Target, a gammaproteobacterial thioredoxin: MGIDGERYISGDNMKSLLKFEADWCGPCQQLKPIVKQHISDHPDVVLDTVNVDDPQRADLVVEHGVRAIPTLVLLEDGEVKARHQSTLPAPQLDVFVSQ

Starting nanobody: QVQLQESGGGLVQAGGSLRLSCAASGISIRGNVLAWYRQTPGKQRERIAIIFPDNGTDYVDSVKGRFTISRDDAKNTMYLQMNSLIPEDTAVYYCNLRAAGIYMAEFFWGRGTQVTVSS

Co-folded model of the target and the binder:
């Protein structure tokens, strides 16, 4: 079944970064440019920004047990690999996403 | 230890009024964002009103003009004045505090108080 198909791979792991935030959150505003720069430097990472006050995204907030913002959730192929609560500087974001 | 305690819920006839209170202990509400949520069985909690440290407020359309959120930082208490109540306002009402920090805002919740509006 696709022995030759396995030799041509269209993609590896799909990394996604969920960022839970709110407009009123000062630390969220601090994290915004840091994440923006990281995504610019790593186009293989997909960013999904989730406003915790958006009723259409409330199920994600519950699913990921968000109790503080900002909260980052690293997903690889749909599986949670790591979680981080708080803003953080760029070097720490690089380490977090590289997992 | 942070605790939030709601009070003022109960049974009221349509058209009536209630005033909910949320007393905080273990943390000052000064400088923090506060909100009221409500939840009916089988639905997600809905944020219906929010108040900021500068006393700015926002409301969902379904309560705008009827409900007023307020804060008394000296008494460490938040309020929700609910006027012109309708049966659709029947829910458990929760207070929420977003504790401002340098690195994050942490959420704290009260246990909830039942409001029942009969026709």
């Amino acid at each position: 079944m696709g022995i030759d198909g396995e030799r041509y791979i269209s993609g590896d792991n799909m990394k996604s970064l969920l960022k839970f935030e709110a407009d009123w959150c000062g630390p969220c505003q601090q994290l915004k440019p840091i994440v923006k720069q990281h995504i610019s430097d790593h186009p293989d990472v997909v960013l999904d920004t989730v406003n915790v006050d958006d009723p259409q995204r409330a199920d994600l907030v519950v699913e990921h047990g968000v109790r503080a913002i900002p909260t980052l959730v690293l997903l690889e192929d749909g599986e949670v690999k790591a979680r981080h609560q708080s803003t953080l500087p760029a070097p720490q974001l690089d380490v977090f996403v590289s997992q | 230890q942070v605790q939030l305690q709601e009070s003022g819920g109960g049974l009221v006839q349509a058209g009536g009024s209630l005033r909910l209170s949320c007393a905080a202990s273990g943390i000052s509400i000064r400088g923090n964002v506060l909100a009221w949520y409500r939840q009916t069985p089988g639905k997600q909690r809905e944020r219906i009103a929010i108040i900021f440290p500068d006393n700015g407020t926002d409301y969902v359309d379904s309560v705008k003009g009827r409900f007023t959120i307020s804060r008394d930082d000296a008494k460490n208490t938040m309020y929700l004045q609910m006027n012109s109540l309708i049966p659709e306002d029947t829910a458990v009402y929760y207070c929420n505090l977003r504790a401002a920090g340098i690195y994050m805002a942490e959420f704290f919740w009260g246990r909830g108080t039942q409001v029942t509006v009969s026709s």

The site ran from the target's Trp24 and the neighboring Cys25–Pro27 across three more loop segments: Val52–Asp53, Arg67–Pro70 and Ser86–Thr87. The nanobody approached mostly through CDR3. All structures and effects here were computed, and none was confirmed by experiment. Numbering is sequential along each chain, not an antibody scheme. Swaps are always in the nanobody, and "the template" means the best design up to that point.

The first mutant was Leu34Met/Tyr103Gln. Leu34 had no steady contact, while Tyr103 made a backbone-to-backbone hydrogen bond with target Thr87. Against the starting design, the mutant was predicted to bind tighter, and it became the template. Gln103 kept that bond, which needs no particular side chain, and Met34 stayed out of contact, so the contacts didn't explain the gain.

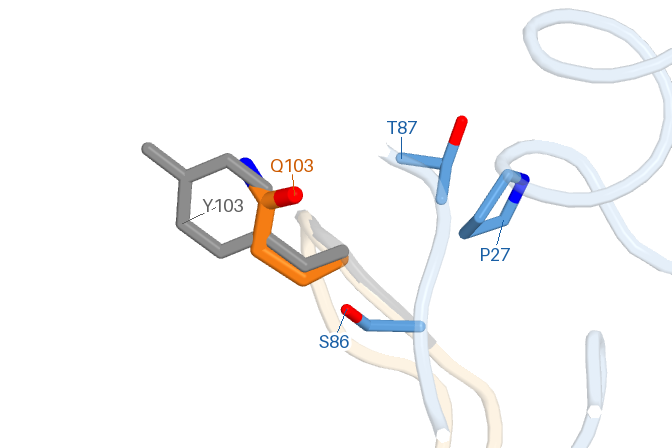
Tyr103Gln near target Pro27, Ser86 and Thr87, with the old side chain gray, the new one orange and target residues blue. Here and below, any dashes link polar atoms that lie close in one sampled model; the discussion ignores those that don't recur across predictions.

Next came Arg98Leu/Glu106Tyr. Arg98 lay against target Trp24 and formed a salt bridge with target Asp53; Glu106 touched target Ala68. The predicted effect was strongly detrimental, so the template stayed. Leu98 reached target Trp24 and Ile69, and Tyr106 still met Ala68, but leucine cannot pair with a carboxylate, a likely cost.

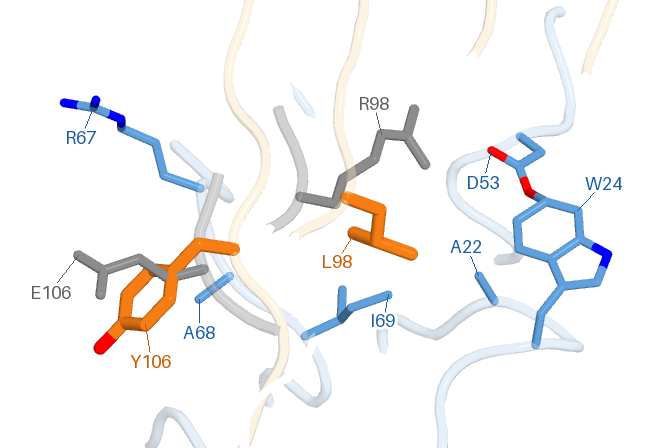
Arg98Leu/Glu106Tyr with target Trp24, Asp53, Ala68 and Ile69.

In Val33Ala/Ile102Met/Ala105Gly/Phe107Ile, Val33 and Ala105 had rested on target Trp24, Ile102 had grazed target Pro27 and Gln30, and Phe107 had contacted target Arg67 and Ile69. With these swaps, modelled engagement was badly impaired. Ala33 and Gly105 both lost Trp24, while Ile107 gained it but lost Ile69. Trimming the small hydrophobic groups around the indole may have loosened the fit.

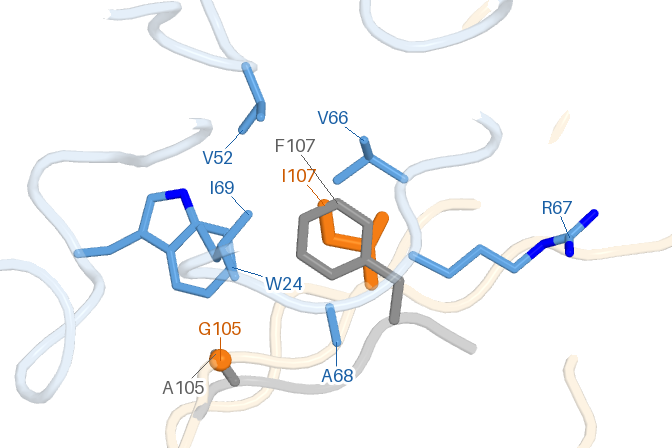
Phe107Ile/Ala105Gly with target Trp24, Val52, Arg67 and Ile69.

Phe52Leu/Arg98Met/Gln103Phe/Met104Val replaced two partners of target Trp24 (Phe52 and Arg98), the residue bonded to target Thr87, and Met104, which lay across target Ala68, Gln85 and Ser86. This mutant was predicted to bind far more weakly than the template. Leu52 lost contact, Met98 lacked the salt bridge, and Val104 traded Gln85 for Ile69. Any of these could have contributed.

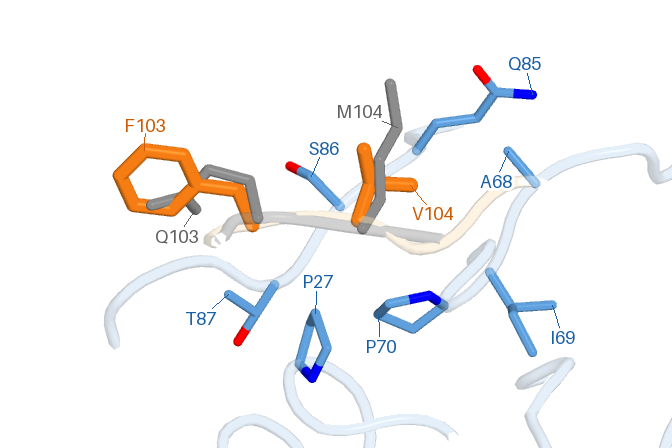
Met104Val/Gln103Phe with target Ala68, Ile69, Gln85, Ser86 and Thr87.

Gln103Asn/Met104Ser shortened both the residue bonded to target Thr87 and the methionine spanning target Ala68, Gln85 and Ser86. The computed effect was severely unfavorable. No reliable pose emerged, so I could only guess that serine was too small and polar to replace methionine.

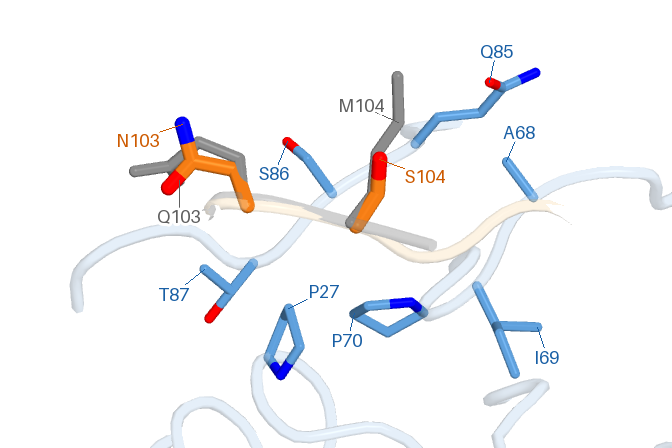
Met104Ser/Gln103Asn with target Ala68, Gln85, Ser86 and Thr87.

Then came Val33Ile/Asn55Gly/Ala100Glu/Ile102Lys. Val33 touched target Trp24, Ile102 skimmed target Pro27 and Gln30, and the other two had no steady partner. Predicted engagement was enhanced, and this became the template. Glu100 hydrogen-bonded to the backbone of target Gly26 and leaned on Pro27. Ile33 kept Trp24, though the nanobody's Phe52 eased away from it. Carboxylates suit exposed backbone amides at the start of a helix, making Glu100 a plausible contributor, but it wasn't tested alone.

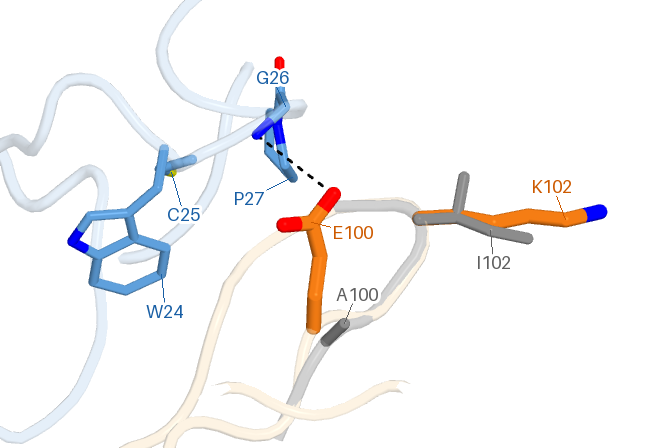
Ala100Glu/Ile102Lys with target Trp24, Cys25, Gly26 and Pro27.

In Gly101Arg/Phe107Arg, the glycine had brushed target Pro27, and the phenylalanine had nestled among target Trp24, Val52, Arg67 and Ile69, bonding to Arg67 through the backbone. The mutant was predicted to bind more weakly than the template. Arg107 gave up Arg67 and Ile69 and paired with target Asp53, while the nanobody's Arg47 and Arg98 lost their bridges to it. The new charge seemed to displace existing partners.

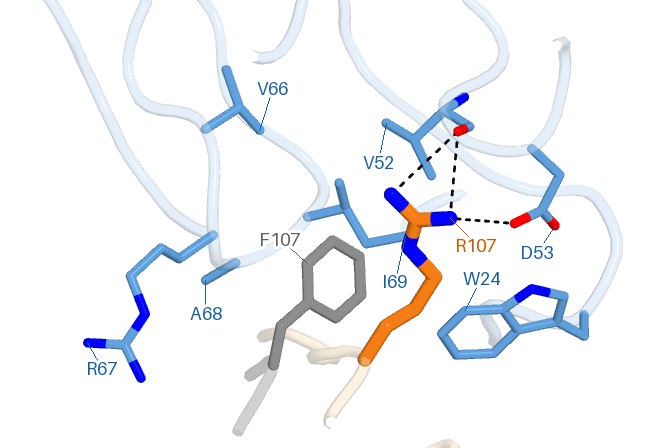
Phe107Arg with target Trp24, Val52, Asp53, Arg67 and Ile69.

Arg98Ser/Phe107Tyr changed the same phenylalanine along with the arginine bridging to target Asp53. The modelled effect was heavily detrimental. Tyr107 preserved all the phenylalanine's contacts, whereas Ser98 kept only target Trp24. That pointed toward the missing bridge, which a new hydrogen bond from the nanobody's Tyr37 to Asp53 apparently couldn't replace.

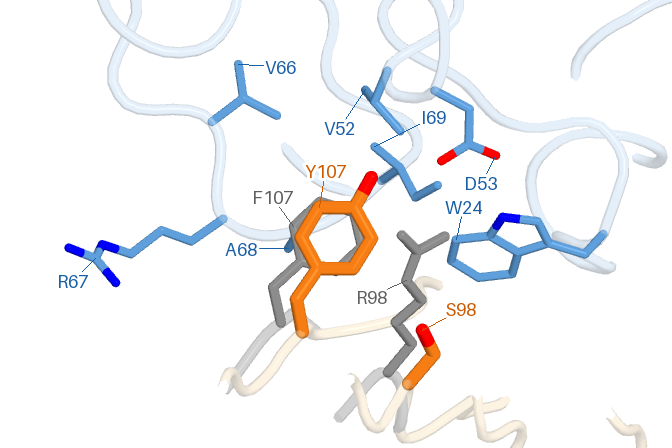
Phe107Tyr/Arg98Ser with target Trp24, Val52, Asp53 and Arg67.

Glu100Leu/Gln103Val altered the residues hydrogen-bonded to target Gly26 and Thr87. Engagement was expected to be impaired. Val103 kept its backbone bond and added target Ser86, but Leu100 left Gly26 and Pro27 for Trp24, and the nanobody's Met104 lost target Ala68. Extra hydrophobic contact seemingly didn't repay those losses.

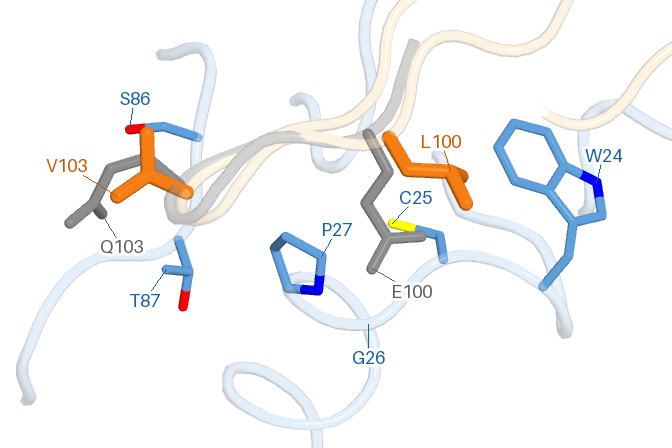
Gln103Val/Glu100Leu with target Trp24, Gly26, Pro27, Ser86 and Thr87.

Phe52Tyr/Arg98Tyr/Gly101Ser/Lys102Phe combined the arginine serving target Trp24 and Asp53 with three marginal residues: Phe52 by Trp24, and Gly101 and Lys102 by target Pro27. Predicted binding was much weaker than the template's. Tyr52 made no steady contact, and Ser101 and Phe102 stayed peripheral. Tyr98 still met Trp24 but carried no charge for Asp53, probably the main problem.

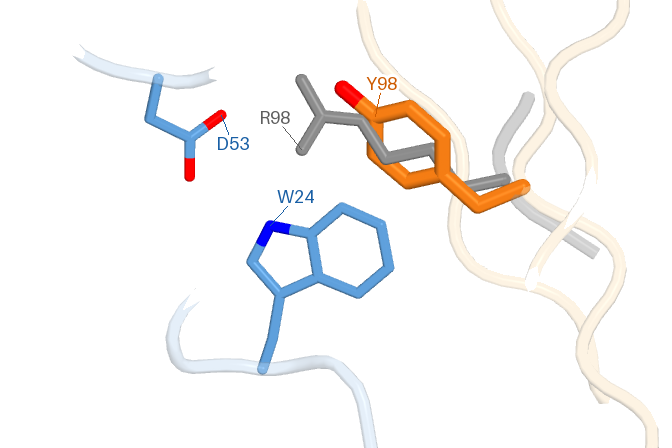
Arg98Tyr with target Trp24 and Asp53.

Phe52Trp/Pro53Ser sat in CDR2, where Phe52 only grazed target Trp24 and Pro53 had no steady partner. The predicted effect was favorable, and the mutant became the template. Trp52 settled against Trp24, while Ser53 made no steady contact. The larger ring probably closed a gap, although removing the proline may also have let the loop adjust.

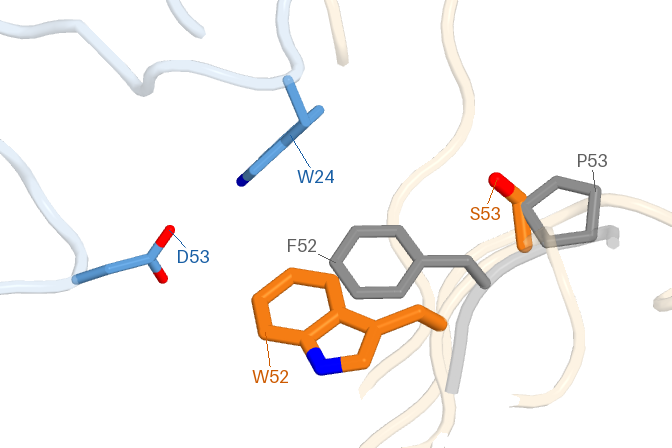
Phe52Trp/Pro53Ser with target Trp24 and Asp53.

Gln103Val/Met104Pro returned to the pair facing target Thr87 and the Ala68, Gln85 and Ser86 patch. Modelled engagement fell sharply, and no trustworthy pose was found. Val103 had been compatible with a pose earlier, so suspicion fell on proline, which restricts the backbone and lacks methionine's reach.

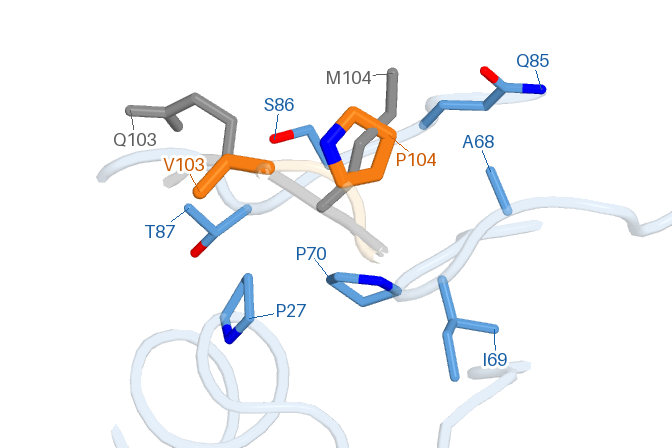
Met104Pro/Gln103Val with target Ala68, Gln85, Ser86 and Thr87.

In Arg98Leu/Glu106Asp, the arginine had held target Trp24 and Asp53, and the glutamate had just skimmed target Arg67 and Ala68. The mutant was predicted to bind far less tightly than the template. Asp106 remained marginal, Leu98 lacked the bridge, and the nanobody's Ile33 and Ala105 slipped off Trp24. Arg98 may therefore also have helped position its neighbors.

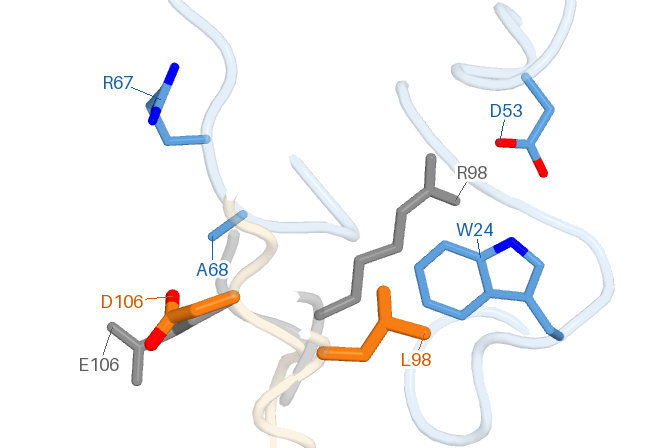
Arg98Leu/Glu106Asp with target Trp24, Asp53, Arg67 and Ala68.

Arg98Tyr/Glu100Gln changed the partners of target Asp53 and Gly26 together. The computed effect was very unfavorable. Tyr98 retained only target Trp24, and Gln100 hovered by target Trp24 through Pro27 without the hydrogen bond. Both charges plausibly mattered, but their shares couldn't be separated.

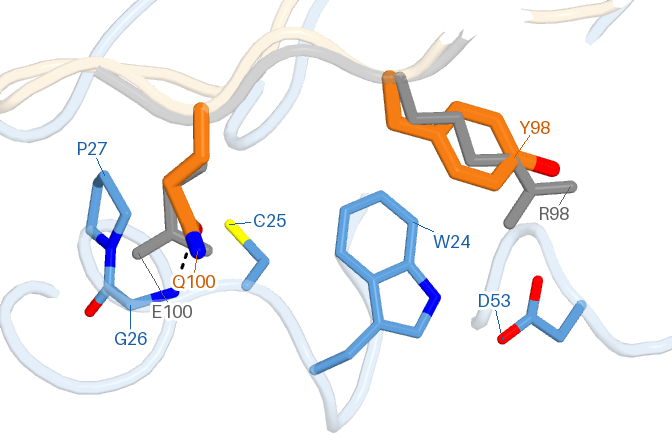
Glu100Gln/Arg98Tyr with target Trp24, Gly26, Pro27 and Asp53.

In Gly55Asp/Glu100Pro/Gln103Tyr/Met104Glu, Gly55 had no steady contact, Glu100 and Gln103 had bonded to target Gly26 and Thr87, and Met104 had covered target Ala68, Gln85 and Ser86. Engagement was predicted to suffer greatly. Pro100 lost contact and Tyr103 kept the backbone bond. Glu104 kept methionine's partners and even hydrogen-bonded to Gln85, but partly burying a charge may have been costly, on top of losing Glu100.

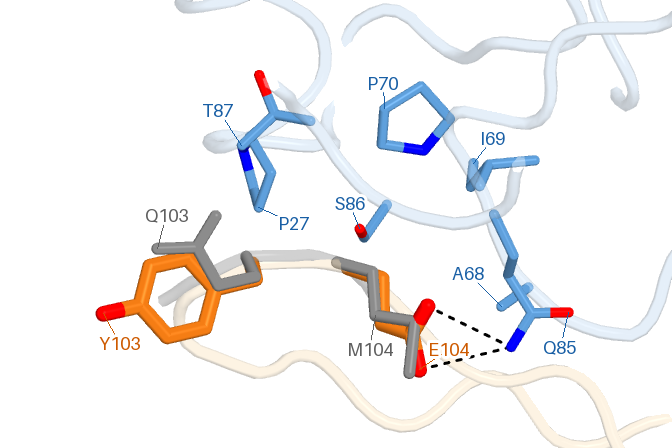
Met104Glu/Gln103Tyr with target Ala68, Gln85, Ser86 and Thr87.

Ile33Leu/Gly101Leu/Glu106Lys/Phe107Met replaced two partners of target Trp24, Ile33 and Phe107, plus fringe residues near target Pro27 and Arg67. Modelled binding was far weaker than the template's. Leu33 kept Trp24, but the nanobody's Trp52 lost it, and Met107 exchanged target Val52 and Ile69 for Val66. A flexible chain may have filled that space less well than a ring, and Lys106 put a positive charge near Arg67.

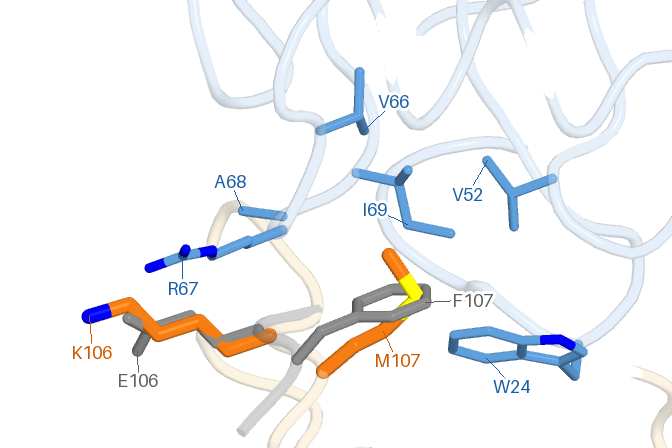
Phe107Met/Glu106Lys with target Trp24, Val52, Val66, Arg67 and Ile69.

Ile33Leu/Glu100Asp/Lys102Ser/Gln103Ile changed residues touching target Trp24, Gly26, Pro27 and Thr87, respectively. The predicted effect was strongly detrimental. Asp100 missed the Gly26 bond, presumably being too short, and both Leu33 and the nanobody's Trp52 lost Trp24. Ile103 added target Ser86, apparently without compensating.

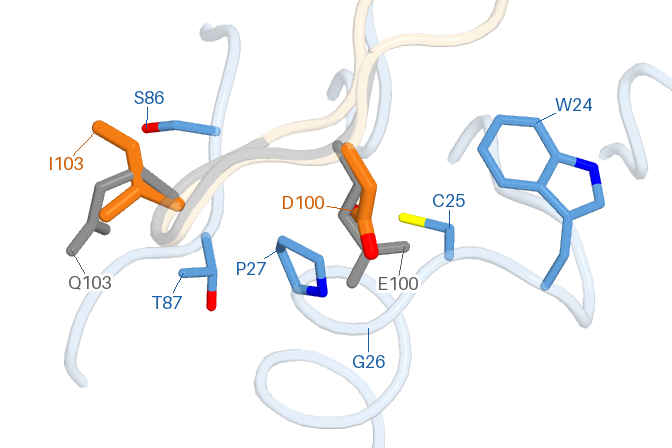
Gln103Ile/Glu100Asp with target Trp24, Gly26, Pro27, Ser86 and Thr87.

The best design overall was the Phe52Trp/Pro53Ser mutant, which also carried Leu34Met/Tyr103Gln and Val33Ile/Asn55Gly/Ala100Glu/Ile102Lys. It had a confidently modelled interface and was predicted to bind far better than the start.

Final nanobody: QVQLQESGGGLVQAGGSLRLSCAASGISIRGNIMAWYRQTPGKQRERIAIIWSDGGTDYVDSVKGRFTISRDDAKNTMYLQMNSLIPEDTAVYYCNLRAEGKQMAEFFWGRGTQVTVSS

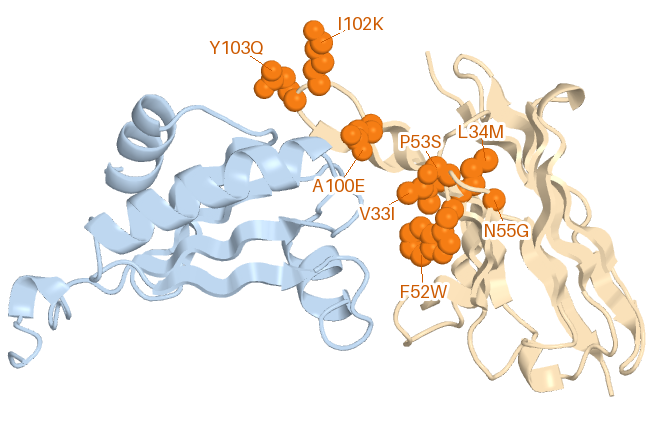
The final complex, with the target pale blue, the nanobody pale orange and side chains that differ from the start as orange spheres.

The predictions favored surrounding target Trp24 with the nanobody's Ile33, Trp52, Arg98, Ala105 and Phe107, and pairing target Asp53 with Arg47 and Arg98. Every mutant lacking Arg98 fared far worse, although each carried other swaps. They also favored a full-length glutamate at 100 to reach target Gly26, a long uncharged methionine at 104 across target Ala68, Gln85 and Ser86, and phenylalanine at 107 against target Val52, Arg67 and Ile69. Backbone bonds from nanobody positions 103, 105 and 107 to target Thr87, Ile69 and Arg67 completed the interface, with glutamine the preferred residue at 103. On this computed evidence, I would avoid neutralizing 98, shortening or neutralizing 100, putting small, charged or proline residues at 104, adding a competing arginine at 107, or thinning the cover around target Trp24.